Designing a helical minibinder against a DUF2118 protein

The target is a DUF2118 domain-containing protein from Fervidicoccus. Its site consists mainly of strands and their adjoining loops, with a helix near the amino terminus also within reach.

Target sequence: MWLTLLSRGESDLATRCFAEQFFHQIEGNAQGLELKDEECSFSKEGNFKELPCEEVPHIFFEYIEKENSAKVKADFIVVVQDKCILVPKGSLLKTFSIEYSMVRIRVTEGEPIEKWSEIASSISKKGIYRRLRSPIEGLLVLVYQDPLSKTDRYVLYVDTNNQAKVLRKNE

Starting minibinder, 79 residues: VAEIVRDILRRQERLLGRNIRRFDRVAARINERLRRADGDDSEEEITPEEREEMRSIVAEESERLRERRRLLLFLLAAA

The predicted pose of the binder on its target:
């Protein structure tokens, strides 16, 4: 968890996650995010506080396994490059997973995904190479890597219902 | 607070160690297959383009794991 956060803090291209604090205080002077008028900007006084992206699914999602979906329990924001993706409470995200011995994810949060577009490359433990295509279309909100898996396991969270809002990041 | 941080780092080190050992075993198998395919005598149907991307994927995973290990070892040594 902390190693992933440290790595993200060293890259301007890293995906960063923010949420309204309503369960626990975030220690120290965590970075904040402020929203106004279709834009977002970093602000330590902002209502949204940074947390590790790998914690978002554990804290803010309610899973509906029979539908491969996650219902969002609180507003959260994904910041990537020059965009902020606001995912409102109550949003329903479709999920699918990719699991192989080695996986290269070729898409990032904030990208629109077309059905059957290539989203990853994989190598099985037998050495079989494959290009993987998305079974669904929508806005990619979060790419989660399972740290406990023996293999490269990813879960992609996709807004298929036009519920997320993409804002321009200033600064 | 220092004891909690050290416990977290030790747990992460154990998880990383397990993942690296699994990676090394699979990577060795893949690299051996790629080496045989380079020999031209093989009936392997891996194209040169596919072999190059496979090498790139294996190298990227190796670098990612080494970087993560370097950071973890640095933090443990500083604790």
């Amino acid at each position: 968890m902390w190693l992933t956060l440290l790595s993200r803090g060293e890259s301007d291209l890293a995906t960063r996650c923010f949420a309204e604090q309503f369960f626990h205080q975030i220690e120290g002077n965590a970075q904040g995010l402020e929203l106004k008028d279709e834009e977002c900007s970093f602000s330590k006084e902002g209502n949204f506080k940074e947390l590790p992206c790998e914690e978002v699914p554990h804290i803010f999602f309610e899973y509906i396994e029979k539908e491969n979906s996650a219902k969002v329990k609180a507003d959260f924001i994904v910041v990537v490059q020059d965009k902020c993706i606001l995912v409102p409470k109550g949003s329903l995200l479709k999920t699918f997973s990719i699991e192989y011995s080695m996986v290269r994810i070729r898409v990032t949060e904030g990208e629109p995904i077309e059905k059957w577009s290539e989203i990853a490359s994989s190598i099985s433990k037998k050495g079989i190479y494959r290009r993987l295509r998305s079974p669904i279309e929508g806005l990619l909100v979060l790419v989660y890597q399972d740290p406990l898996s023996k293999t490269d396991r990813y879960v992609l969270y996709v807004d298929t219902n036009n519920q997320a809002k993409v804002l321009r990041k200033n600064e | 607070v220092a004891e909690i941080v050290r416990d977290i780092l030790r747990r992460q080190e154990r998880l990383l160690g397990r993942n690296i050992r699994r990676f090394d075993r699979v990577a060795a198998r893949i690299n051996e297959r790629l080496r045989r395919a380079d020999g031209d005598d093989s009936e392997e149907e891996i194209t040169p383009e596919e072999r190059e991307e496979m090498r790139s994927i294996v190298a990227e995973e190796s670098e990612r794991l080494r970087e993560r290990r370097r950071l973890l070892l640095f933090l443990l040594a500083a604790a």

On the target, Met102, Ile123 and Tyr129 form a largely nonpolar patch, bordered by the basic Arg104, Arg106 and Arg131 and the acidic Asp152. The binder lays two helices against this surface. All structures and binding outcomes here are computed predictions, with no experimental measurement behind them. Each design is made from, and compared with, the best one so far, called the template.

The first design combines E53Y and L72V, and its predicted affinity is much lower. In the template, binder Glu53 forms salt bridges with target Arg106 and Arg131 and hydrogen bonds with target Ser121 and Tyr129, while binder Leu72 rests on target Leu3. The variant cannot be placed reliably, so its contacts are unknown. Removing a well-paired negative charge is the likely cost, although the two substitutions are not separated.

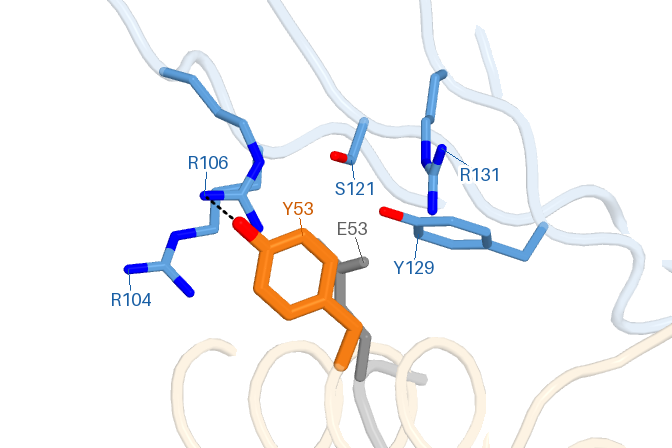
E53Y is shown with the old side chain in gray, the new one in orange, and target residues, including Arg106, Ser121, Tyr129 and Arg131, in blue. Throughout, dashed lines are the polar contacts of just the one model drawn; the description keeps to bonds found in a majority of the models.

S56E with I57E is predicted to weaken binding greatly. Binder Ser56 hydrogen bonds to target Arg104, and binder Ile57 sits among target Met102, Arg104 and Ile123. No dependable pose emerges for the variant. Glutamates might seem suited to a site rich in arginine, but position 57 faces the nonpolar patch, where a carboxylate would probably lose its water with little compensation.

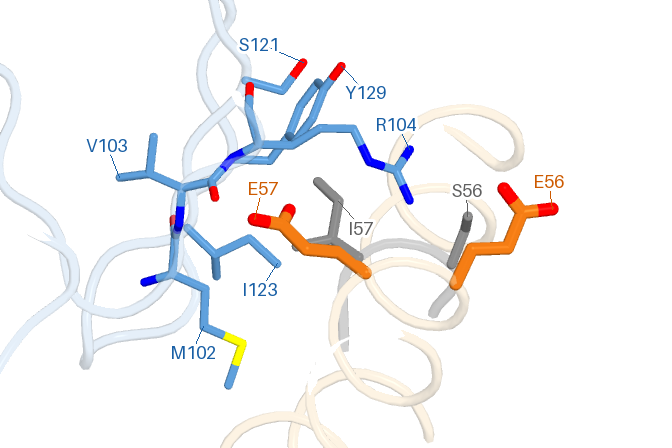
S56E and I57E, laid onto the template's pose, appear beside target Met102, Arg104 and Ile123.

Next come R29K and I30G on the first helix, which give a far lower predicted affinity. The template's Arg29 hydrogen bonds to the backbone of target Lys125, and its Ile30 covers target Met102 and Ile123. Where the variant sits is uncertain. Glycine offers no side chain for packing and tends to destabilize helices, making it a likelier cause than the conservative change to lysine.

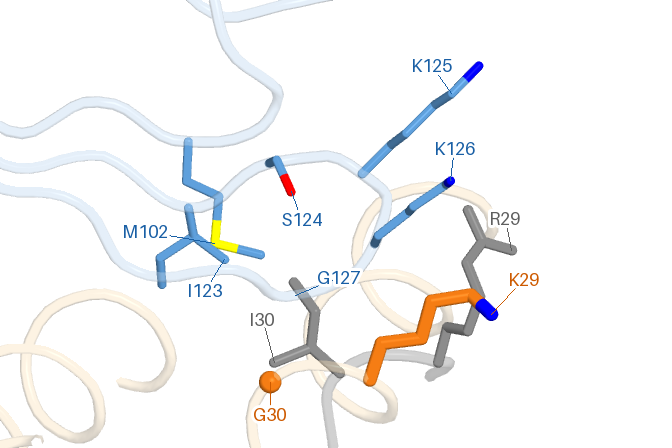
R29K and I30G are shown with target Met102, Ile123 and Lys125.

With A28R and R51Y, predicted affinity is lower. Neither binder position has a stable contact with the target, before or after. Elsewhere, binder Val26 gains contact with target Met102, but binder Arg33 loses its hydrogen bond to the backbone of target Lys126, and binder Glu53 loses its salt bridge to target Arg131. The effect appears indirect, and the contacts do not reveal how it arises.

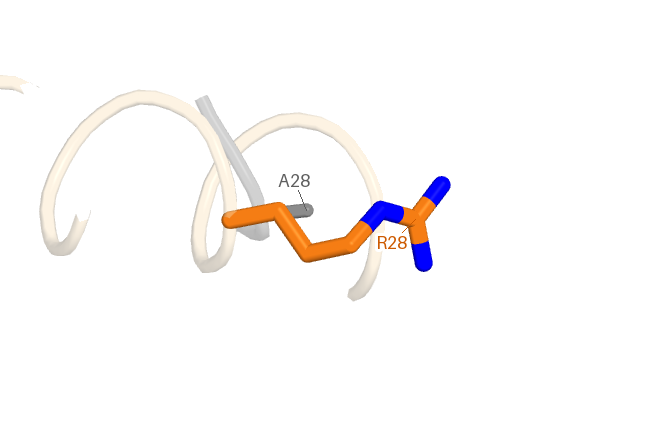
A28R is shown with the old binder laid onto the new pose and no target residue near enough to draw.

Pairing I30F with E53R is predicted to weaken binding sharply. The variant has no trustworthy pose, so we reason from the template. Arginine at binder position 53 would face target Arg106 and Arg131, turning attraction into repulsion. Phenylalanine at position 30 may also be too bulky for the space over target Met102 and Ile123. Either or both could be responsible.

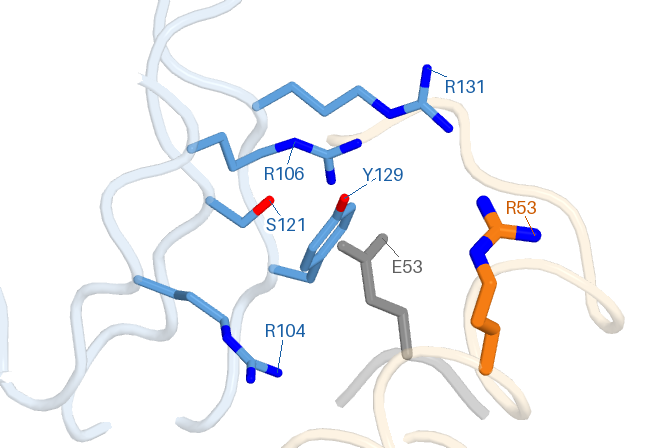
E53R is shown among target Arg104, Arg106, Tyr129 and Arg131.

N19Q and E61K together are predicted to strengthen binding. Binder Glu61 lies close to the like charge of target Asp152. Lys61 instead forms a salt bridge with that aspartate, lies against target Met102, and hydrogen bonds to target Tyr154 and the backbone of target Val103. Binder Gln19 only grazes target Pro147 and Ser149, where Asn19 has no lasting contact. The charge reversal is a plausible explanation, though it is not tested alone. This design becomes the template.

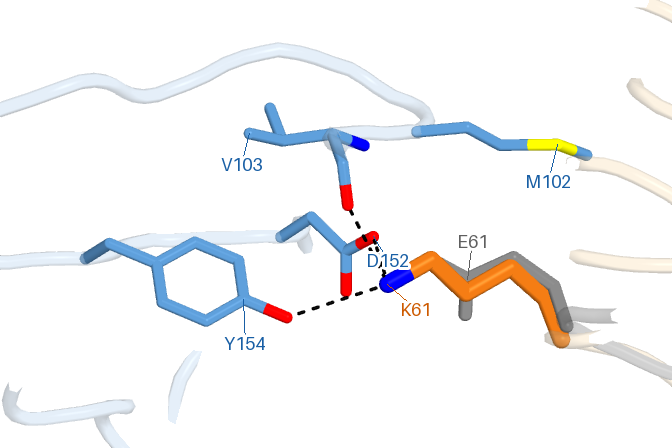
E61K is shown with target Met102, Val103, Asp152 and Tyr154.

The design carrying M54H and L71A has a much lower predicted affinity. Binder His54 still meets target Ile123 and Tyr129, as methionine does, but Ala71 gives up the leucine's contact with target Leu6. The binder shifts, picking up contacts near its amino terminus while losing others, including the hydrogen bond from its Glu53 to target Ser121. A polar, rigid histidine may suit the patch less well than methionine, and the shorter side chain at 71 may contribute.

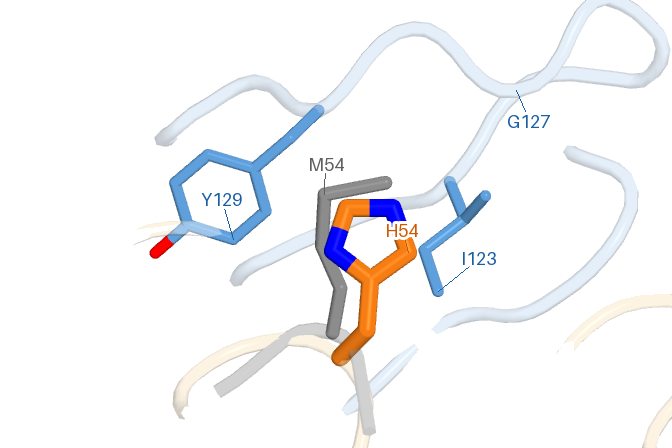
M54H appears next to target Ile123, Gly127 and Tyr129.

E60V and K61F lower the predicted affinity. Binder Val60 cannot keep the glutamate's salt bridge to target Arg104. Binder Phe61 still touches target Met102 and Asp152, but without the lysine's salt bridge or hydrogen bonds. The binder's Arg64 takes over bonds to target Asp152 and Tyr154, which apparently does not offset these losses and the loss of contacts at binder Arg29 and Ile30.

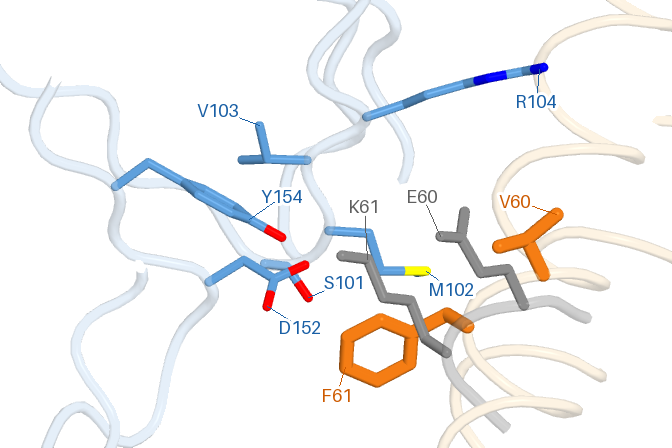
E60V and K61F are shown with target Met102, Arg104, Asp152 and Tyr154.

Toward the end of the second helix, L71R and L72F are predicted to weaken binding. In the template, Leu71 rests on target Leu6 and Leu72 just brushes it. Neither replacement holds a contact, and the pose moves, with binder Arg29 losing its bond to target Lys125. The leucines may help position the binder by tethering it to the target's amino-terminal helix.

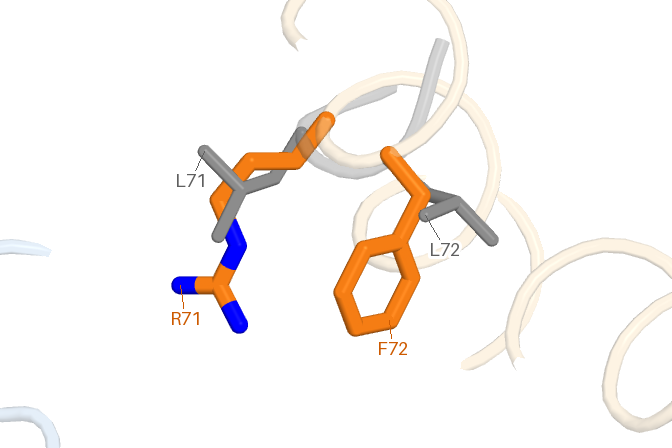
L71R and L72F are shown with the old binder laid onto the new pose and no target residue within drawing range.

Introducing R18E and R22L raises the predicted affinity. The template's Arg22 puts a positive charge beside target Lys150, and Leu22 keeps that contact without the repulsion. Binder Glu18 forms a salt bridge with the same lysine, whereas Arg18 has no stable partner. Both substitutions plausibly make the helix a better match for this loop. Binder Gln19 also gains a hydrogen bond to the backbone of target Ser149, and binder Lys61 trades its hydrogen bonds for one to the backbone of target Ser101. Both substitutions enter the template.

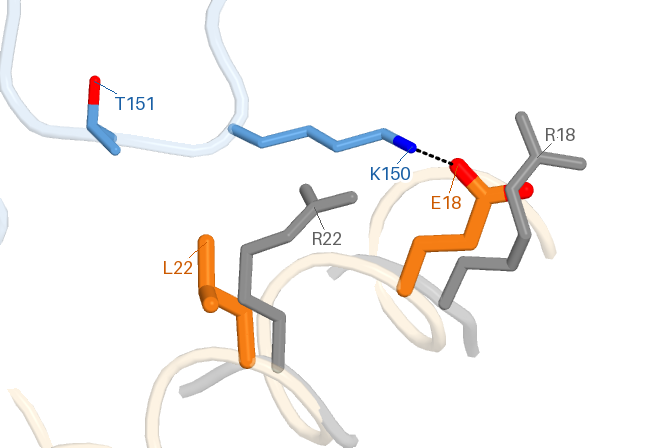
R18E and R22L are shown beside target Lys150 and Thr151.

S56G with L75V leaves predicted affinity about the same. Binder Gly56 loses the serine's hydrogen bond to target Arg104, and binder Val75 scarcely reaches target Leu6, which the leucine covers. These contacts seem to contribute little, a reminder that a modelled hydrogen bond need not be an important one. The template is kept.

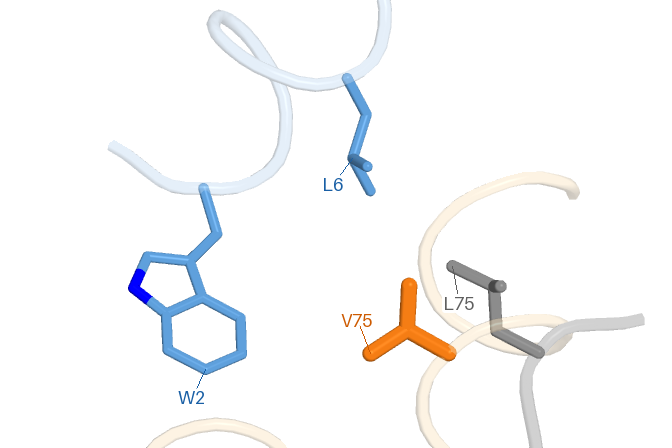
L75V is shown near target Trp2 and Leu6.

For I57S and L75F, predicted affinity is lower. Binder Phe75 preserves the contact with target Leu6, but Ser57 only skims target Met102, Arg104 and Ile123, against which isoleucine fits closely. Binder Glu53 also loses its bonds to target Ser121, Tyr129 and Arg131. Taken with the earlier glutamate, this suggests that position 57 needs nonpolar bulk, which may also steady the neighbouring polar network.

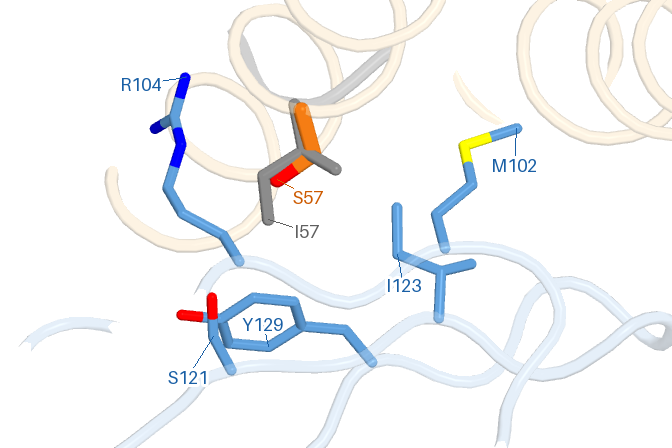
I57S is shown among target Met102, Arg104, Ser121 and Ile123.

Q19T and K61F are predicted to weaken binding. Binder Thr19 loses the hydrogen bond to the backbone of target Ser149, and binder Glu18 and Leu22 both let go of target Lys150. Binder Phe61 keeps its packing but forfeits the salt bridge to target Asp152 and the bond to target Ser101. Phenylalanine here has now accompanied a predicted loss twice, each time with another substitution that could share the blame.

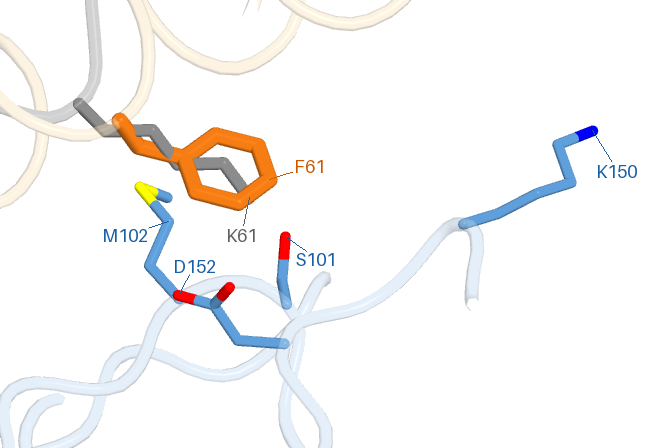
K61F appears with target Ser101, Met102, Lys150 and Asp152.

Combining E50D and K61E makes little difference to predicted binding. Binder Asp50 stays against target Tyr129 and adds a salt bridge to target Arg131, while Glu61 puts a negative charge back beside target Asp152. The first helix adjusts, with its Gln19 now hydrogen bonding to that aspartate. These gains may offset the repulsion, or the charge at 61 may matter less than it first appeared. Lysine there is evidently not indispensable. The template stays as it is.

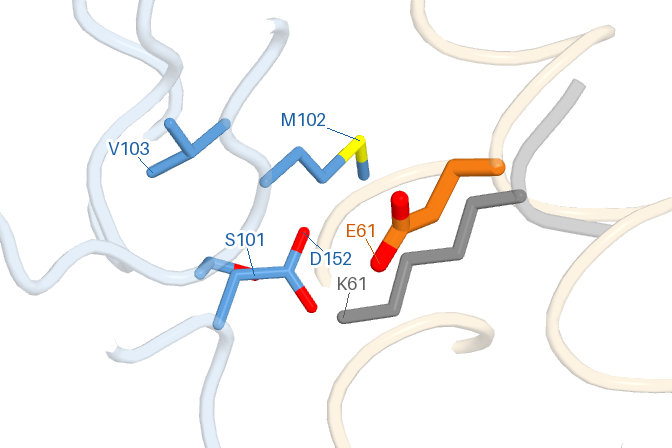
K61E is shown with target Ser101, Met102 and Asp152.

With I8A and I30V, predicted affinity is higher. Binder position 8 makes no steady contact with either side chain. Binder Ile30 touches target Met102 and Ile123, whereas Val30 lies on target Ile123 and Gly127. A compact branched side chain may fit best here, consistent with the poor outcomes of the glycine and phenylalanine designs, though an indirect contribution from I8A cannot be excluded. Both substitutions are kept.

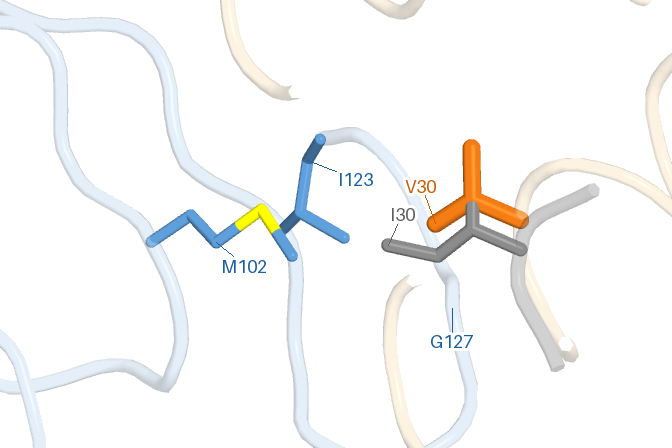
I30V is shown beside target Met102, Ile123 and Gly127.

This last design is the best overall. It carries I8A, R18E, N19Q, R22L, I30V and E61K, its interface is modelled with confidence, and its predicted affinity is far higher than that of the starting binder.

Final sequence: VAEIVRDALRRQERLLGEQIRLFDRVAARVNERLRRADGDDSEEEITPEEREEMRSIVAEKSERLRERRRLLLFLLAAA

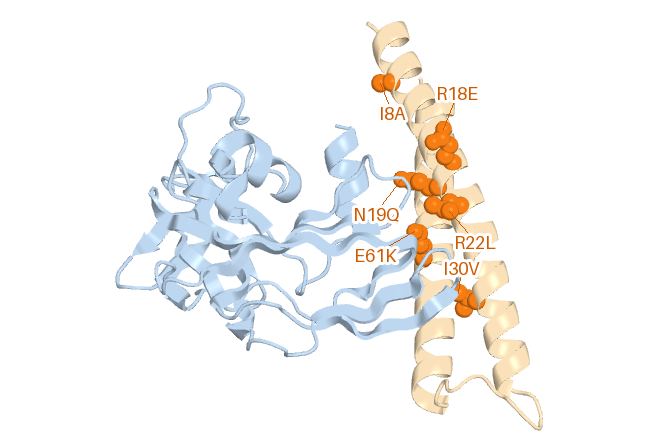
The final complex is shown with the target in pale blue, the binder in pale orange, and side chains that differ from the start as orange spheres.

For this target, the predictions favor a nonpolar core over target Met102, Ile123 and Tyr129, supplied by binder Phe23, Val26, Val30, Met54, Ile57 and Val58. Around it they favor complementary charges: binder Glu53 and Glu60 toward the target's arginines, and binder Glu18, with an uncharged Leu22 nearby, toward target Lys150. Binder Lys61 suits target Asp152, although glutamate is tolerated there alongside Asp50. Binder Gln19, Arg29 and Arg33 offer long polar side chains to the backbone of the target's loops, and binder Leu71 gives the target's amino-terminal helix a nonpolar partner.

Because the substitutions come in pairs, the preference at any single position remains an inference. With that caution, the predictions argue against removing the acid at binder position 53 or 60, placing polar residues at 54 or 57, using glycine or an aromatic ring at 30, putting phenylalanine at 61, and shortening or charging the side chain at 71.